Biochemist: The target is an SCP domain-containing protein from a Candidatus Woesearchaeota archaeon.

Target sequence: MAFYDSDKHLIPIMMQLIAENVGEKTYDFELARECSRHAVRMSHIGECFSSDAFSFIGVPENVLSEIIFDGDFVGTAEKIVERLLSSPKHRNKIEQYPIIGIGTSVGYGLCGETRLYVVQRFRC

Starting minibinder: MRKEEEVERALDELVEYFREELRKFRERTAGIEDEGEKRRLFRKRKEDIVKVGLKAFKEAVREILRQ

Here is the predicted structure of the unmutated complex.
Amino acid sequence: MAFYDSDKHLIPIMMQLIAENVGEKTYDFELARECSRHAVRMSHIGECFSSDAFSFIGVPENVLSEIIFDGDFVGTAEKIVERLLSSPKHRNKIEQYPIIGIGTSVGYGLCGETRLYVVQRFRC
Amino acid sequence: MRKEEEVERALDELVEYFREELRKFRERTAGIEDEGEKRRLFRKRKEDIVKVGLKAFKEAVREILRQ
């Protein structure tokens, strides 16, 4: 798979962008593992699904996907972070919690386009 | 089992519901040659599947939280 190594580098890029915009976060590997699992879920069906359930149990979540043009995984990941930070609902969670996990998956959208799926989960 | 794990399992079940319903729909519509009509039907079917699936998921989470 030509894009496997690109996925491994996306999380540090997204963490750096978050740190530059809202401050340094502590990365939680257990949260990240479950974020990766959920990103895979979303990529299998080609649709994002909400964090409402996790908010009930004190694990707030952001989800988003974006089309990958010309294999530009880095640019796509940067766009996702920018979109999350531009959305008050998503930005609020990013600002509020000191601990974050991030997971990614590449899959196809409903129209066959290649998409990057991103999940963020948070805790105090 | 932790409530987080139970919610994760409920999410796995939701995704399996979505995948199976979409698989059945693709089979039923395989003979349609008009790609625009096929795409329209697919979007409408997906909306219905998501509505039903999310309702069932919310009920499952509420049951998890009661325990």
């Amino acid at each position: 798979m030509a894009f496997y190594d690109s996925d491994k580098h996306l999380i540090p890029i997204m963490m750096q962008l978050i740190a530059e915009n809202v401050g340094e976060k502590t990365y939680d590997f257990e949260l990240a593992r479950e974020c990766s699992r959920h990103a895979v879920r979303m990529s299998h069906i080609g649709e994002c699904f909400s964090s409402d359930a996790f908010s009930f149990i004190g694990v707030p979540e952001n989800v988003l996907s974006e089309i990958i043009f010309d294999g530009d995984f880095v640019g796509t990941a940067e766009k996702i972070v920018e979109r999350l930070l531009s959305s008050p609902k998503h930005r609020n969670k990013i600002e509020q919690y000191p601990i974050i996990g991030i997971g990614t998956s590449v899959g196809y959208g409903l129209c066959g386009e290649t998409r990057l799926y991103v999940v963020q989960r948070f805790r105090c | 089992m932790r409530k987080e794990e139970e919610v994760e399992r409920a999410l796995d079940e939701l995704v399996e519901y979505f995948r199976e319903e979409l698989r059945k729909f693709r089979e039923r519509t395989a003979g349609i040659e008009d790609e625009g009509e096929k795409r329209r039907l697919f979007r409408k079917r997906k909306e219905d599947i998501v509505k039903v699936g999310l309702k069932a998921f919310k009920e499952a989470v509420r049951e998890i939280l009661r325990q």

Structural biologist: All structures and binding outcomes here are computational estimates, and none has been measured.

Biochemist: What does D12Y do to the binder?

Structural biologist: Predicted binding is reduced. D12, on the binder's first helix, forms salt bridges with target R37 and R41. The tyrosine variant has no reliable placement, plausibly because a bulky neutral ring cannot replace that charge pairing. The starting design stays as the reference, our best so far.

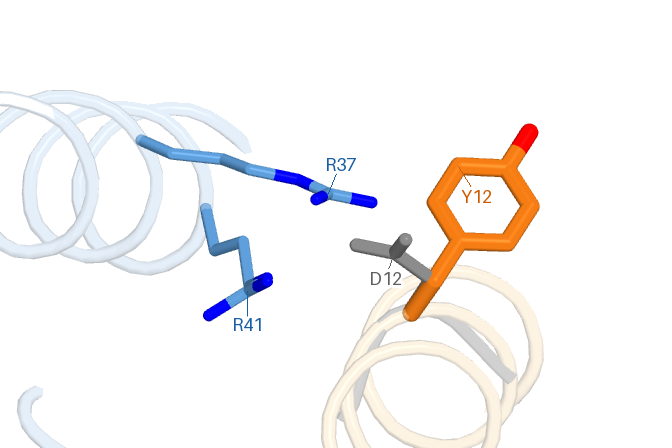
D12Y laid onto the earlier pose beside target R37 and R41, with the old side chain gray, the new one orange and target residues blue. Here and below, any dashes link polar atoms that lie close in one sampled model; some don't hold up in repeat predictions, and the text doesn't count them.

Biochemist: And K3V, on the same helix?

Structural biologist: The calculation disfavors it. Binder K3 only grazes target I57, yet with valine the binding position becomes uncertain. So faint a contact does not explain the loss.

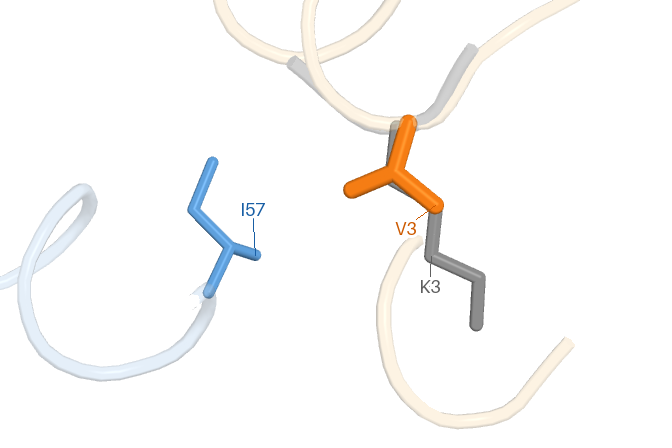
K3V overlaid on the earlier pose, near target I57.

Biochemist: How does R2I fare?

Structural biologist: It is predicted to be tolerated. Neither arginine nor isoleucine at this first-helix position keeps a stable contact with the target. Elsewhere, binder R19 gains a hydrogen bond to target H44 and binder F57 meets target S50, with no net benefit, so R2 stays.

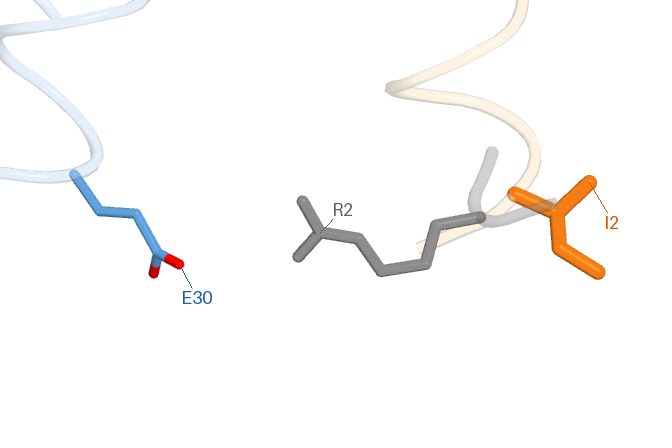
R2I shown with target E30.

Biochemist: What about E4F?

Structural biologist: That mutation is predicted to be damaging. E4, on the first helix, lies against target I57 and V59. Those hydrophobic neighbors might seem to invite phenylalanine, but the variant finds no convincing pose. Perhaps the site suits a flexible chain with a polar tip better than a rigid ring.

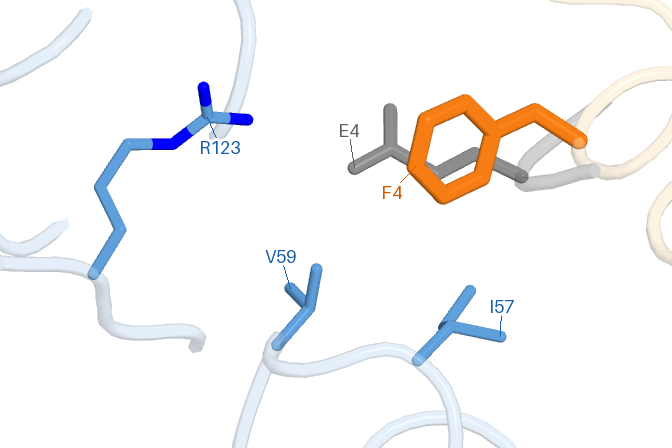
E4F laid onto the earlier pose, with target I57, V59 and R123.

Biochemist: What happens with F18Y?

Structural biologist: Predicted binding is essentially unchanged. F18, further along the first helix, rests on target I45 and F49. Tyrosine keeps only the I45 contact, while binder R19 gains a hydrogen bond to target H44. Either ring appears to serve, and the reference keeps phenylalanine.

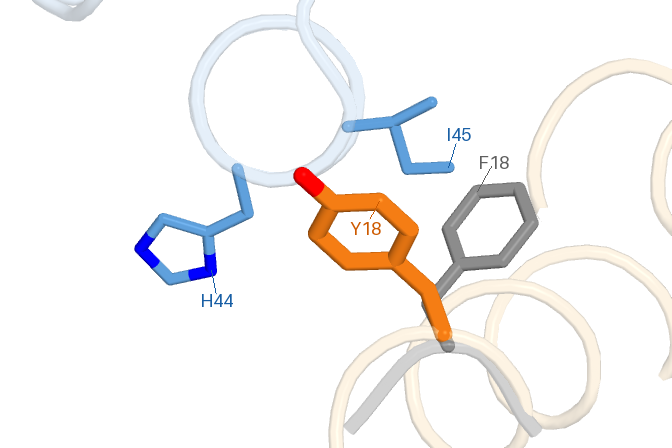
F18Y with target H44 and I45, the old binder laid onto the new pose.

Biochemist: Back at binder position 3, what does K3M give?

Structural biologist: It is disfavored by the calculation. The lysine's faint touch on target I57 gives way to a complex that cannot be modelled with confidence. Both valine and methionine remove a positive charge, which may matter, but the contacts do not show why.

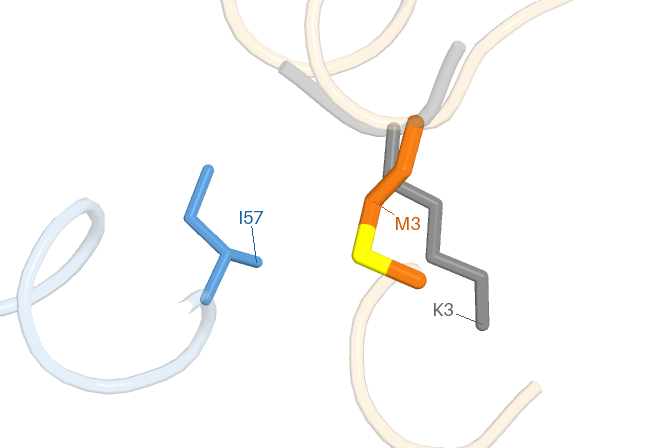
K3M overlaid on the earlier pose, near target I57.

Biochemist: Suppose the step is E8R.

Structural biologist: Then predicted binding is reduced. E8, on the first helix, makes salt bridges with target R41 and R121 and leans on target F54, although target E34 is also close. The arginine variant has no dependable pose. A positive charge between those arginines probably turns attraction into repulsion.

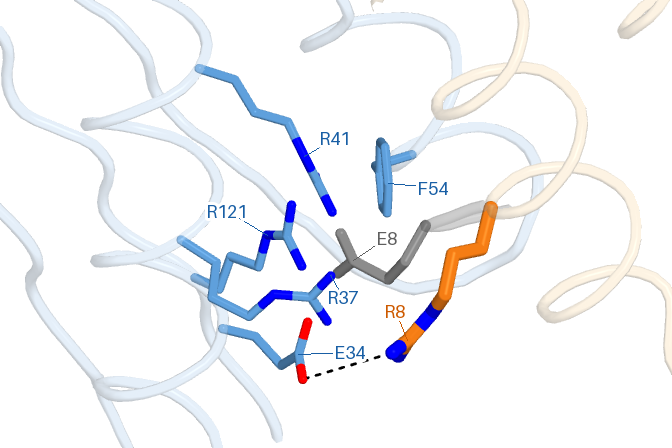
E8R among target E34, R37, R41, F54 and R121.

Biochemist: And L11A?

Structural biologist: The calculation strongly favors it. Leucine at this first-helix position contacts target H38, R41 and F54. Alanine sits against target R41 and F49 instead, and binder R43, on the second helix, now reaches target C111. My inference is that the smaller side chain lets the binder settle more snugly. L11A becomes the reference.

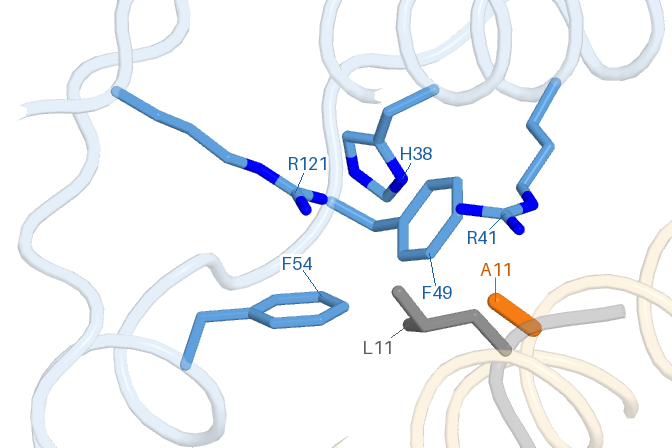
L11A with target H38, R41, F49, F54 and R121.

Biochemist: What does V50L do on top of that?

Structural biologist: Predicted binding is improved. Binder V50, on the second helix, touches target I45 and E47. Leucine keeps I45 and trades the charged E47 for target L110, in a loop. Its extra reach seems to give it better matched, hydrophobic partners. The reference is now L11A+V50L.

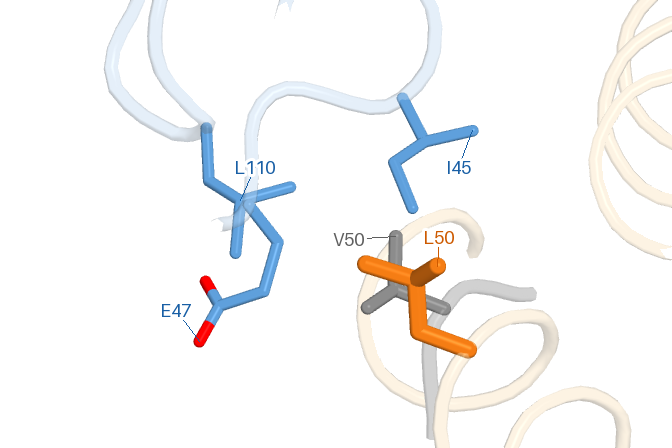
V50L with target I45, E47 and L110.

Biochemist: How about R19K?

Structural biologist: It is predicted to be tolerated, with no real gain. In the reference, R19 on the first helix lies against target H44 and hydrogen-bonds to it. Lysine keeps the contact without the bond, which suggests the bond contributes little. R19 stays.

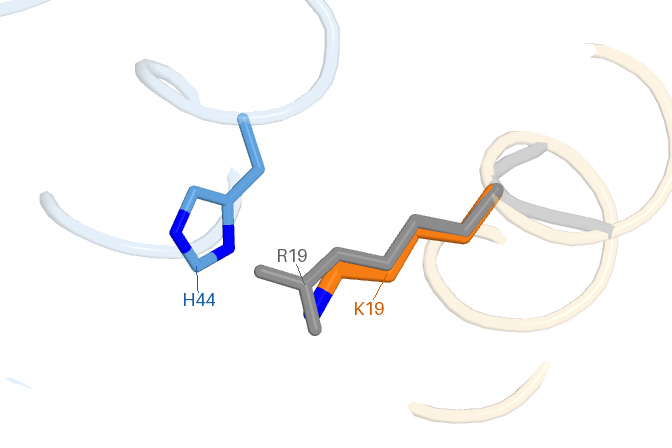
R19K beside target H44.

Biochemist: What is the outcome for L50W?

Structural biologist: Predicted binding is sharply reduced. Binder L50 spans target I45 and L110, whereas tryptophan contacts I45, E47 and F49 and gives up L110. Binder L14 picks up target I45, but binder L54 loses target F49. The large ring probably disturbs the packing around it.

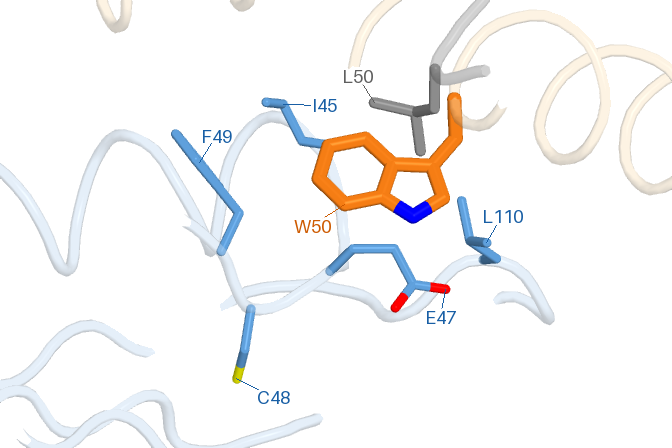
L50W among target I45, E47, C48, F49 and L110.

Biochemist: And A11L, restoring the starting residue?

Structural biologist: It is strongly disfavored by the calculation. Leucine keeps alanine's partners, target R41 and F49, and adds target H38, S50 and F54, while binder L14 gains target I45. However, binder L50 loses target L110 and binder F57 loses target F49. Extra contact here appears to cost the second helix its fit.

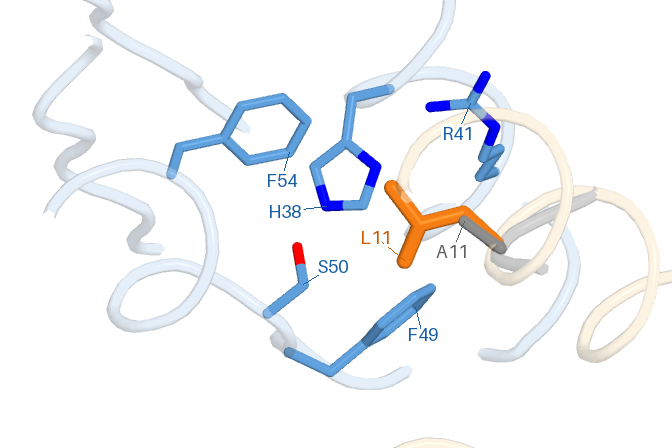
A11L with target H38, R41, F49, S50 and F54.

Biochemist: What does D12Y do in the present reference?

Structural biologist: It is predicted to be severely damaging. Here binder D12 pairs with target R41, and tyrosine again leaves the placement unresolved. The same direction in both backgrounds suggests that this spot needs the small acidic residue.

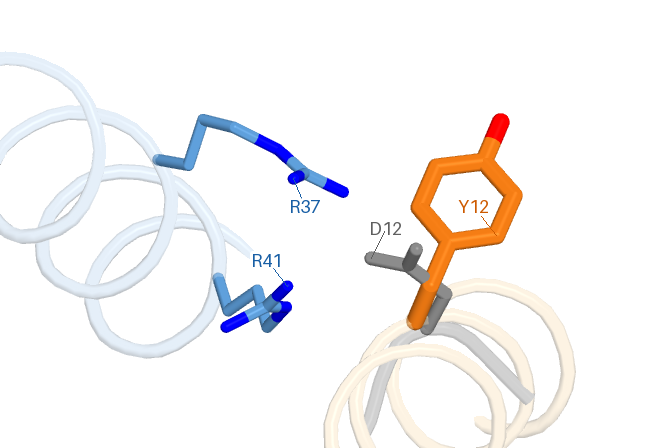
D12Y laid onto the earlier pose, beside target R37 and R41.

Biochemist: How does L50K compare?

Structural biologist: The calculation disfavors it. Binder K50 lies against target E47 and forms a salt bridge with it, but leucine's contacts with target I45 and L110 are gone. The new ion pair apparently does not repay the lost hydrophobic packing, so leucine stays.

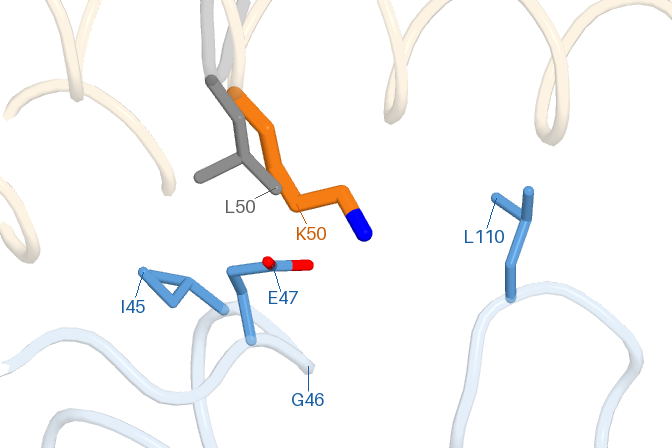
L50K with target I45, G46, E47 and L110.

Biochemist: What about A11V?

Structural biologist: Predicted binding is greatly reduced. Binder A11 fits against target R41 and F49, while the valine variant yields no trustworthy arrangement. Taken with leucine, this suggests that even modest extra bulk is too much. Valine's branching near the backbone also suits a helix less well.

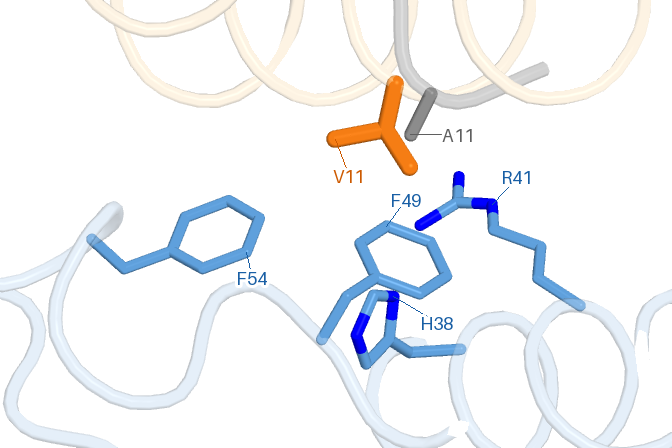
A11V among target H38, R41, F49 and F54.

Biochemist: And E4K?

Structural biologist: That is predicted to be advantageous. In the reference, binder E4 sits near target E34, negative against negative. Lysine forms a salt bridge with E34 and preserves the packing on target I57 and V59, though it is close to the positive target R121. Unlike phenylalanine, it offers both a flexible chain and a complementary charge, which likely explains the gain. The reference becomes E4K+L11A+V50L.

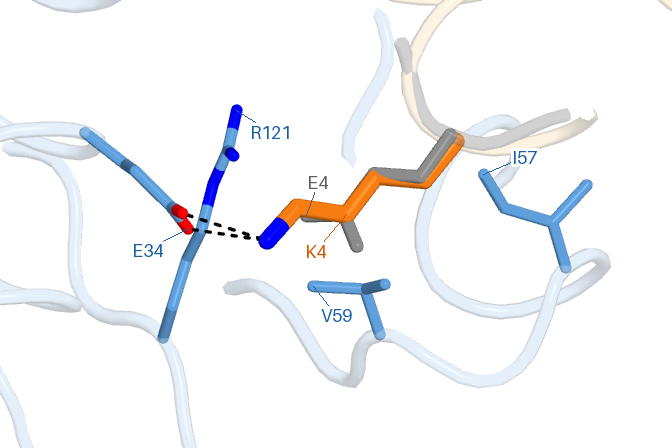
E4K with target E34, I57, V59 and R121.

Biochemist: What comes of E8Q?

Structural biologist: Predicted binding is reduced. Binder E8 has salt bridges with target R41 and R121, plus a backbone hydrogen bond with R41. Glutamine retains only the packing on target F54, and binder K4 loses target V59. Since glutamine is nearly the same shape, the negative charge seems to be what counts, consistent with E8R.

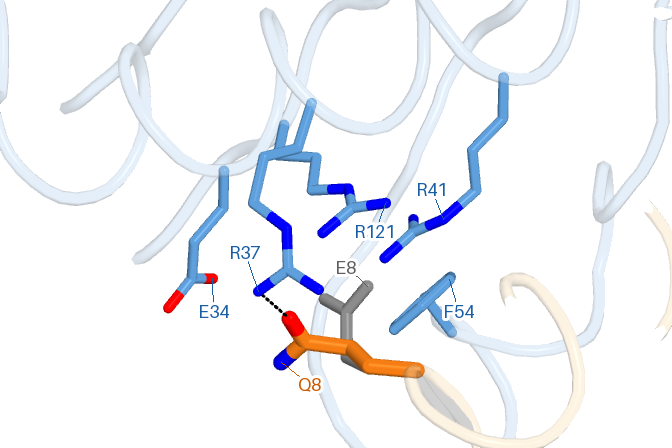
E8Q among target E34, R37, R41, F54 and R121.

Biochemist: How does V7I turn out?

Structural biologist: Predicted binding is about the same. V7, on the first helix, rests on target F54 and I57. Isoleucine also reaches target A53, but binder F57 loses its contact with A53, so the changes may cancel. The reference keeps valine.

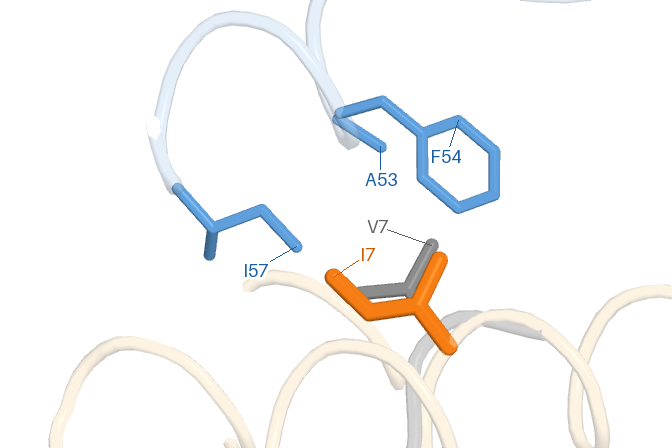
V7I with target A53, F54 and I57.

Biochemist: Which design comes out best overall?

Structural biologist: It is E4K+L11A+V50L, with predicted binding greatly improved over the start and a confidently modelled interface.

Final sequence: MRKKEEVERAADELVEYFREELRKFRERTAGIEDEGEKRRLFRKRKEDILKVGLKAFKEAVREILRQ

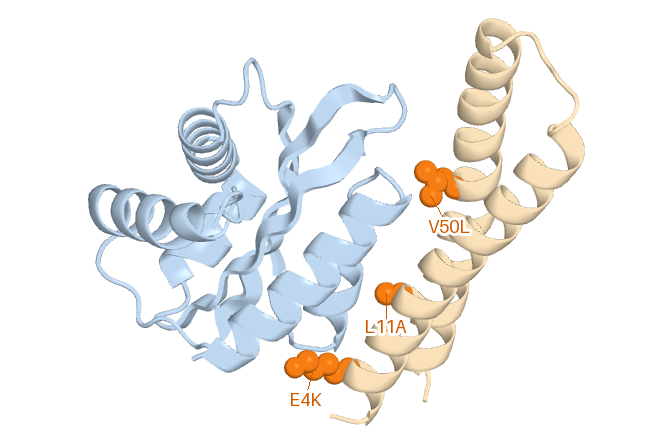
The whole final complex, with the target pale blue, the binder pale orange and the side chains that differ from the start as orange spheres.

Biochemist: So what does this target want from a binder?

Structural biologist: On the first helix, the predictions favor matched charges around a very small residue. Binder E8 pairs with target R41 and R121, binder D12 with target R37 and R41, and binder K4 with target E34 while lying across target I57 and V59. Alanine is preferred at binder position 11, against target R41 and F49.

On the second helix, they favor a medium hydrophobic side chain at position 50, with leucine joining target I45 and L110. Binder L14, V15, F18, L54, F57, V61 and L65 extend the packing over target I45, F49, A53 and F56, although only F18 of these is varied here. Binder positions 2, 7, 18 and 19 accept the replacements tried.

The predictions argue against valine or leucine at binder position 11, losing the acid at 8 or 12, phenylalanine at 4, tryptophan or lysine at 50, and valine or methionine in place of K3. Throughout, they favor the fitting size and charge over simply touching more of the target.